Interviewer: What is the target?

Designer: A bacterial Pleckstrin homology domain-containing protein from Bacillota, possibly just one domain of it.

Interviewer: The target sequence is: MTNLSWIFYKEIPVPHDVQELLINGEVAERAFRTVRDVAIFTNKRLIVKDVQGLTGSKVEIYSLPYSSVHMWSTENAGMLDFTSEVELWTRAGNIKIQLKRDINIRTFERLLAEYIL

The starting binder, a 68-residue helical minibinder, is: SNEEQDAMLLSYQFNNWLAEIRAHFLAEGLSPAEARRAQLRRFRQYVADETDPEIKAVAERILREMEQ

The two are predicted to dock like this:
Amino acid sequence: MTNLSWIFYKEIPVPHDVQELLINGEVAERAFRTVRDVAIFTNKRLIVKDVQGLTGSKVEIYSLPYSSVHMWSTENAGMLDFTSEVELWTRAGNIKIQLKRDINIRTFERLLAEYIL
Amino acid sequence: SNEEQDAMLLSYQFNNWLAEIRAHFLAEGLSPAEARRAQLRRFRQYVADETDPEIKAVAERILREMEQ
């Protein structure tokens, strides 16, 4: 399945255990809380961890290299919406990221641009 | 309010996740009663492990409703 959708609730400090996932020369810079764990922006990729899993016995870790993103869009939350929406068009398929209302969409757009470009 | 909106968003995501957990156990061949007990056990474990107070509070509310 290549249609992925996540909701980012708030920015958090980068968890220390993220270092176990990084390669030489990779630095974790920003982190966002998801329902089941965390999403991490590094200087090389977006990592989304699902360490809670369905049964607690499996860990899924998604890695999205920034170079795989060909285009992205952002949509600000309307008056009645709870989230702003980002869509990434990638080689692997489309990814939707919903941002809780108090995550600043302009700041997030800049973050994406700094990493992808 | 922002707190109410956050709670609604989290509740929606928790309920979706709970449905996925139950579906997983049913697909493994558990009876409906067994799948519900496994679902409750898994979510109770998550709630116990959660350290973020805002997220934990919403999850605890859902857990209480499930246990009634």

What is the site like?

Designer: The target's strands supply Ile7, Tyr9, Thr83 and the basic Lys10, Arg33 and Lys100. Its loops add Thr34 to Arg36, Gln52 to Gly56, Phe82, Arg101 and Asp102. All structures and outcomes here are computed, not measured. Each trial is compared with the parent, the best design so far.

Interviewer: The first trial changes binder Phe25, which rests against target Thr55, to Trp. Is that expected to increase affinity?

Designer: No real change is expected. Trp also rests on Thr55, so the larger ring seems to fit without adding anything. The parent stays.

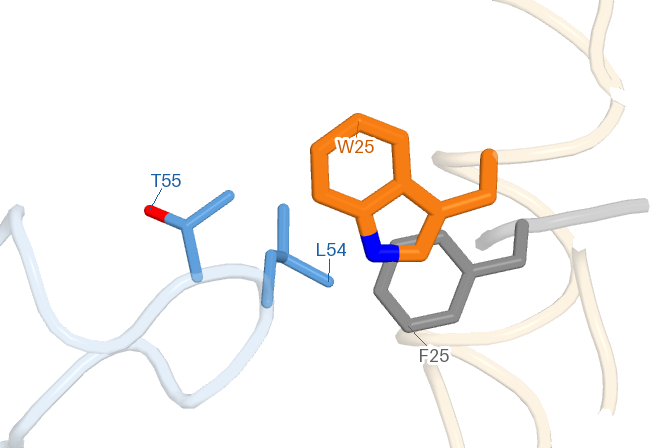
Phe25 to Trp near target Leu54 and Thr55, with the old side chain gray, the new one orange and target residues blue. Each close-up shows one of several predicted models, with close polar atoms joined by dashes; a bond that most other predictions lack is treated as absent in the text.

Interviewer: Next come Leu10 to Met and Arg42 to Lys. Leu10 touches target Tyr9. Arg42 lies along the target's Gln52 to Gly56 loop, hydrogen bonding to Gln52's side chain and the backbone of Gln52, Gly53 and Leu54. Could the pair weaken the interaction?

Designer: Yes, that is the prediction, and no reliable binding arrangement emerges. Lys keeps the charge but lacks Arg's broad array of hydrogen bond donors. That may matter, though Met could also be responsible.

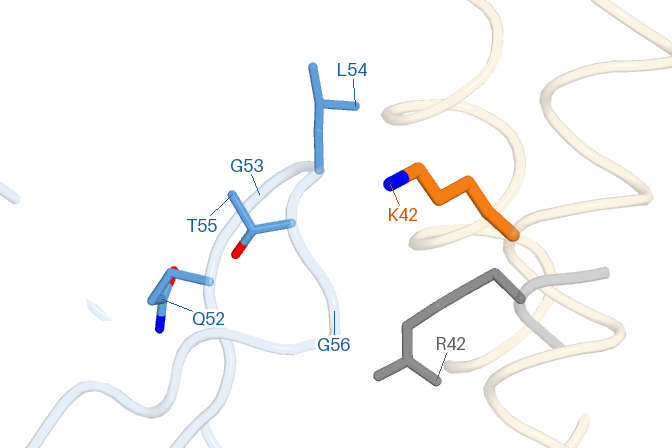
Arg42 to Lys beside target residues Gln52 to Gly56.

Interviewer: Binder Trp17 leans on target Arg36 and Gln52. Would Trp17 to Glu help or hurt?

Designer: It is predicted to hurt, leaving the binder's placement uncertain. Glu could in principle pair with Arg36, but probably cannot replace a broad ring's packing.

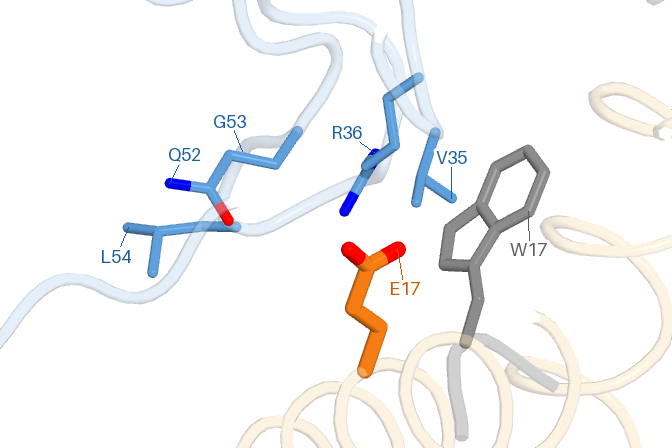
Trp17 to Glu near target Val35, Arg36, Gln52 and Leu54.

Interviewer: Now Arg42 to Thr, at that same target loop, with Glu50 to His. Glu50 forms a salt bridge with target Arg33. Does this reduce binding?

Designer: Yes, predicted binding falls, with no dependable model of the complex. Thr is probably too short to reach the loop, and His gives up the negative charge. Either could explain it.

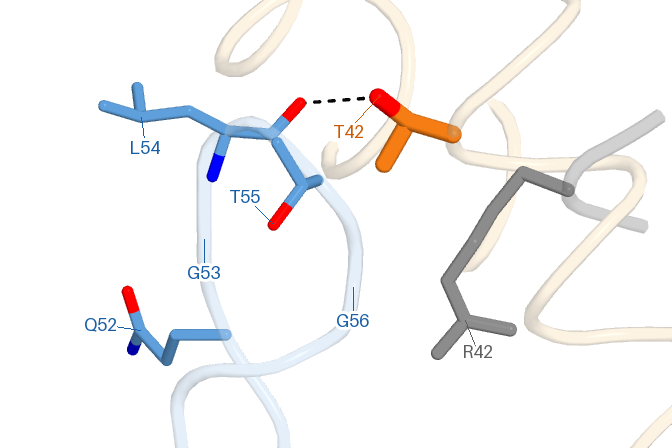
Arg42 to Thr facing target residues Gln52 to Gly56.

Interviewer: Binder Asp6 packs and pairs with target Lys100, close to the like-charged Asp102, while binder Asp52 pairs with target Lys10. Are Asp6 to Asn and Asp52 to Asn together expected to raise affinity?

Designer: No, a decrease is expected, and the docking becomes uncertain. Asn keeps the shape but drops the charge, so two salt bridges are presumably lost. Their shares cannot be separated.

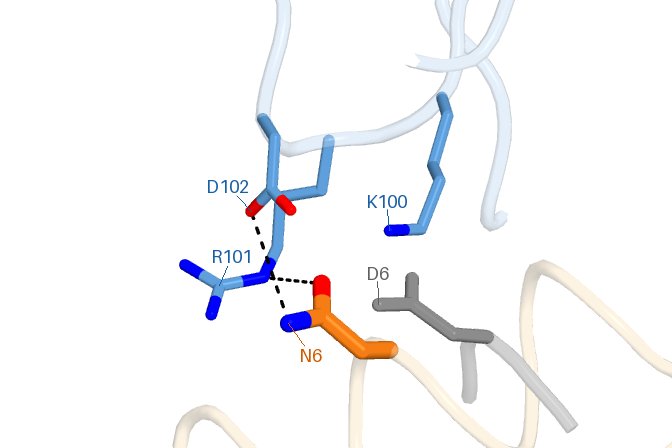
Asp6 to Asn near target Lys100, Arg101 and Asp102.

Interviewer: Ile55, in the binder's third helix, sits against target Arg33. Could Ile55 to Glu weaken the interaction?

Designer: Yes, it likely does, and the prediction settles on no clear arrangement. Arg33 already has binder Glu50 as a partner, so nonpolar packing may be worth more here than another acid.

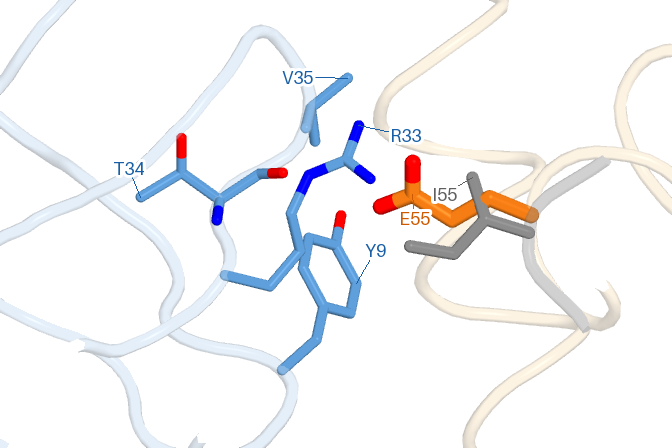
Ile55 to Glu, overlaid on the parent's pose, near target Tyr9, Arg33 and Val35.

Interviewer: Back to the binder's ring against target Arg36 and Gln52. Would Trp17 to Gln help or hurt?

Designer: Hurt, by prediction, with no trustworthy placement. Since neutral Gln fares poorly as well as Glu, the missing ring is a likelier cause than charge.

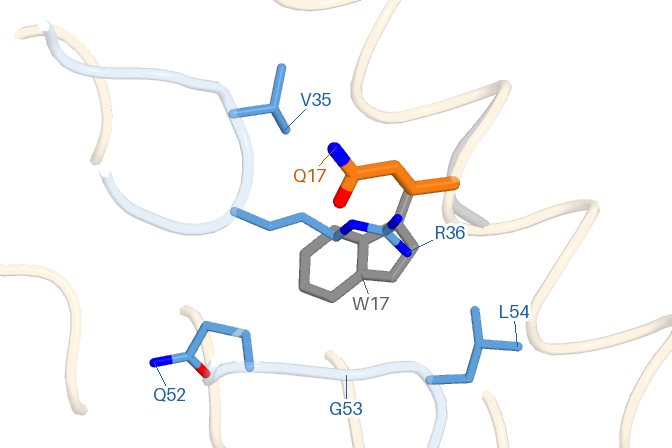
Trp17 to Gln, overlaid on the parent's pose, near target Val35, Arg36 and Gln52.

Interviewer: Binder Leu9 nestles against target Ile7, Tyr9 and Thr83. Does Leu9 to Ile reduce binding?

Designer: Yes, modelled binding drops, and the complex is poorly defined. Ile is the same size but branches nearer the backbone, which may suit this patch, or the helix, less well.

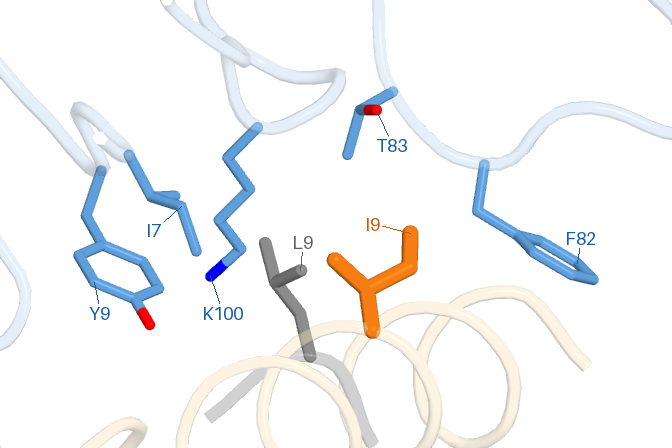
Leu9 to Ile among target Ile7, Tyr9, Phe82, Thr83 and Lys100.

Interviewer: What about Asp6 to Glu, at the salt bridge with target Lys100? Is higher affinity expected?

Designer: No, lower, and no firm arrangement is found. The charge survives, so reach may matter. A longer acid might meet Lys100 poorly or approach target Asp102.

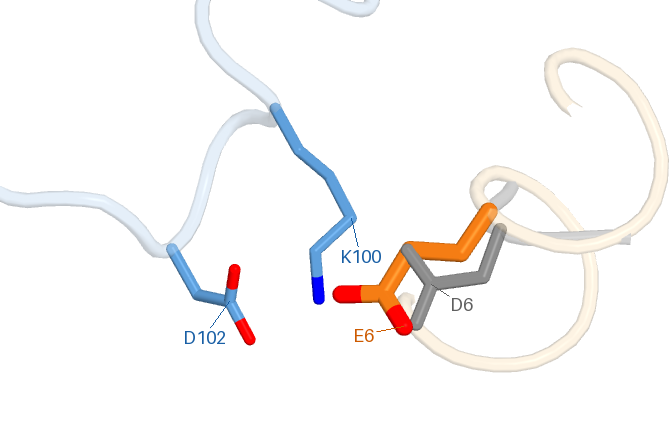
Asp6 to Glu, overlaid on the parent's pose, near target Lys100 and Asp102.

Interviewer: Leu10 to Thr alters the contact with target Tyr9, and Arg42 to Tyr alters the one with the Gln52 loop. Could they weaken the interaction?

Designer: Yes, weakening is predicted, with the binder's position unresolved. Thr offers less nonpolar surface, and Tyr has just one hydroxyl for hydrogen bonding. This trial cannot apportion the loss.

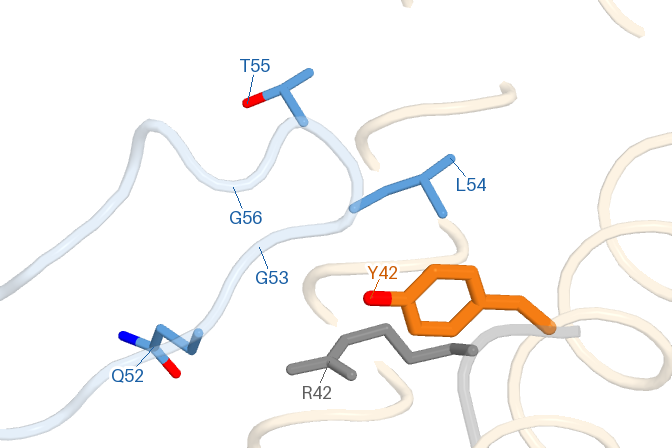
Arg42 to Tyr alongside target residues Gln52 to Gly56.

Interviewer: Take Trp17 to Phe, against target Arg36 and Gln52, with Arg42 to His at the neighbouring loop contact. Would that help or hurt?

Designer: It is expected to hurt, and yields no credible complex. His probably cannot span the loop as Arg does. With both changed, we cannot judge Phe alone.

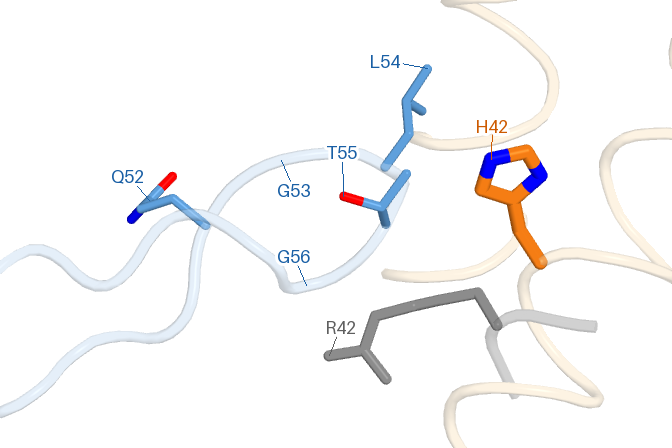
Arg42 to His next to target residues Gln52 to Gly56.

Interviewer: Does Asp6 to His, replacing the binder's partner for target Lys100, reduce binding?

Designer: Yes, computed binding declines, and the placement is unreliable. His cannot make that salt bridge. Together with the Glu result, this suggests a preference for a short acid.

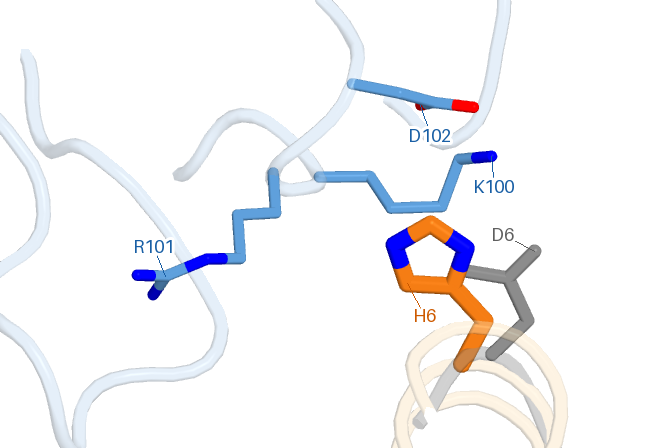
Asp6 to His, overlaid on the parent's pose, near target Lys100, Arg101 and Asp102.

Interviewer: Now Arg42 to Tyr alone, where Arg bonds to the target loop's backbone. Is an increase in affinity expected?

Designer: No, a decrease, again without a well-defined complex. So this mutation is unfavorable even with Leu10 intact. Arg's reach and multiple donors plausibly suit the loop's exposed carbonyls.

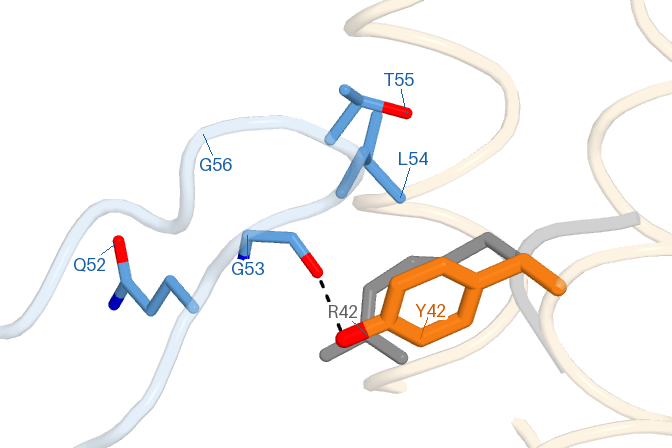
Arg42 to Tyr, as a single mutation, by target residues Gln52 to Gly56.

Interviewer: Binder Glu20 forms a salt bridge with target Arg36. Could Glu20 to Tyr weaken the interaction?

Designer: Yes, it is predicted to, and the binding geometry is left in doubt. A ring can stack on arginine, but here that apparently does not repay the lost charge pair.

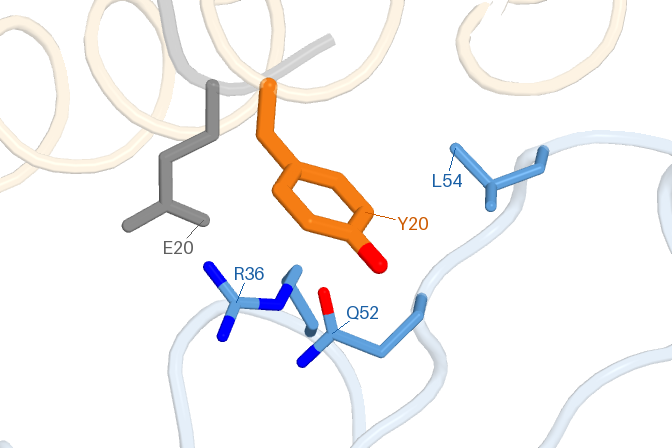
Glu20 to Tyr near target Arg36, Gln52 and Leu54.

Interviewer: Binder Tyr46 hydrogen bonds to target Arg33 and the Val35 backbone, and touches Gln52. Would Tyr46 to Ala help or hurt?

Designer: Hurt, according to the prediction, which gives no secure arrangement. Ala removes both ring and hydroxyl, probably leaving a gap between two target loops. The starting design remains the parent.

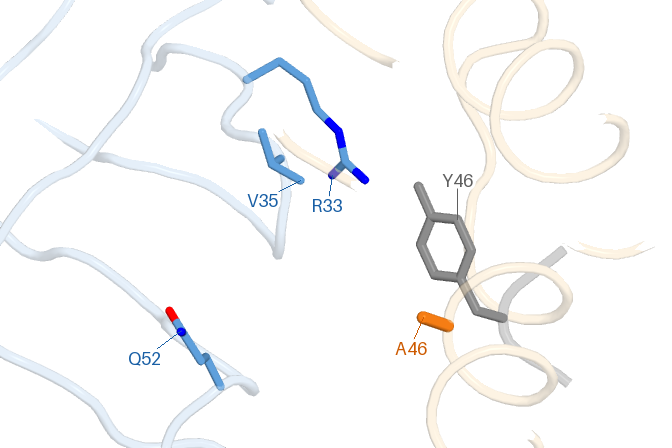
Tyr46 to Ala near target Arg33, Val35 and Gln52.

Interviewer: Binder Gln13 lies against target Ile7 and Val35. Does Gln13 to Met reduce binding?

Designer: No, it increases predicted binding, and this becomes the parent. Met keeps both contacts and adds target Tyr9, likely because a flexible nonpolar chain suits this hydrophobic patch better than an amide. Elsewhere, binder Tyr12 meets target Ile7 and binder Glu54 meets Tyr9, while Gln5 leaves target Phe82 and Asp6 stops packing against Lys100.

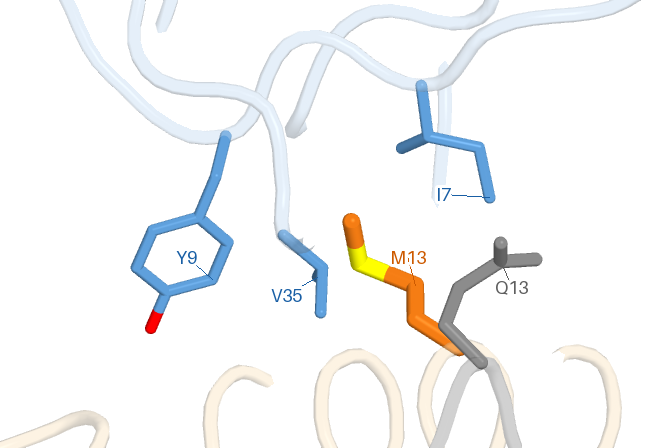
Gln13 to Met among target Ile7, Tyr9 and Val35.

Interviewer: On that parent come Asn2 to Lys and Gln5 to Glu. Asn2 has no lasting target contact, and Gln5 only grazes target Arg101. Are they expected to increase affinity?

Designer: Yes, an increase is expected, and both carry forward. Lys2 forms a salt bridge with target Asp102, despite the like-charged Lys100 nearby, while Glu5 still just brushes Arg101. The new charge pair is a plausible cause, but neither mutation is tested alone. Met13 also reaches target Thr34, while binder Ile21 and His24 lose target Leu54, and Arg42 loses Gly56.

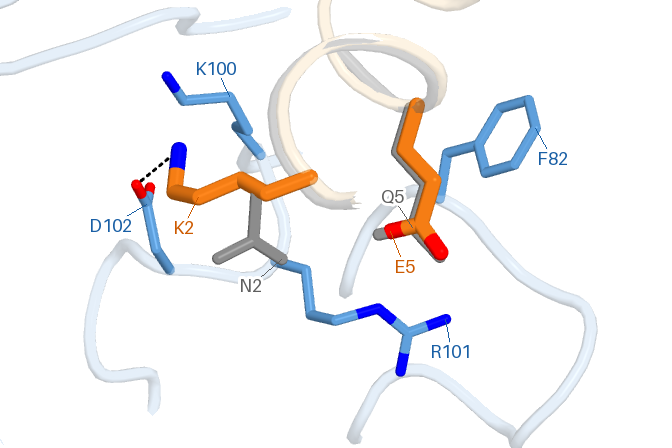
Asn2 to Lys and Gln5 to Glu near target Phe82, Lys100, Arg101 and Asp102.

Interviewer: In this parent, Trp17 rests only on target Arg36. Could Trp17 to Tyr weaken the interaction?

Designer: Unlikely; it is predicted to strengthen it, so Tyr is kept. It packs against target Val35, Arg36 and Leu54 and hydrogen bonds to the Gly53 backbone. Binder Ile21 and His24 regain Leu54, and Arg42 gains a bond to the Gln52 backbone. Tyr seems to keep the ring that Glu and Gln lack while adding a well-placed hydroxyl.

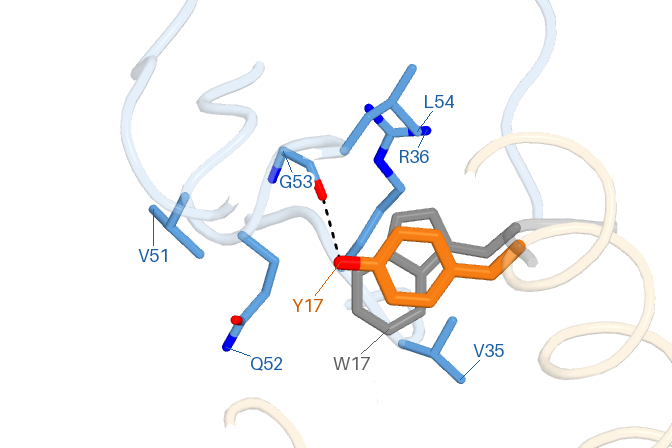
Trp17 to Tyr near target Val35, Arg36, Gly53 and Leu54.

Interviewer: Which design is best overall?

Designer: The one combining Asn2 to Lys, Gln5 to Glu, Gln13 to Met and Trp17 to Tyr. It is predicted to bind far better than the start, with a confidently modelled interface.

Its sequence is: SKEEEDAMLLSYMFNNYLAEIRAHFLAEGLSPAEARRAQLRRFRQYVADETDPEIKAVAERILREMEQ

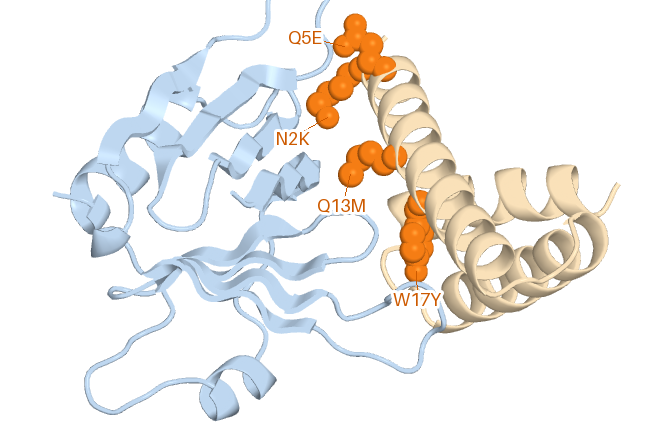
The final complex, with the target pale blue, the binder pale orange and side chains that differ from the start as orange spheres.

Interviewer: So what does this target want from a binder?

Designer: The predictions favor nonpolar side chains on the patch around target Ile7, Tyr9 and Val35, especially Leu at binder position 9 and Met at 13, with Ile at 55 against target Tyr9 and Arg33. Toward the target's loops, they favor side chains that both pack and bond to backbone: Tyr at 17, Arg at 42 and Tyr at 46.

Around these, they favor complementary charges, with binder Asp6 facing target Lys100 and Glu20 facing Arg36. Binder Glu50, Asp52 and Lys2 pair with target Arg33, Lys10 and Asp102, though their evidence comes from double mutations.

The predictions argue against removing the ring at 17 or 46, replacing Arg42, putting an acid at 55 or giving up salt bridges. Extra bulk at 25 brings no predicted gain, and even the conservative Leu9 to Ile and Asp6 to Glu are disfavored.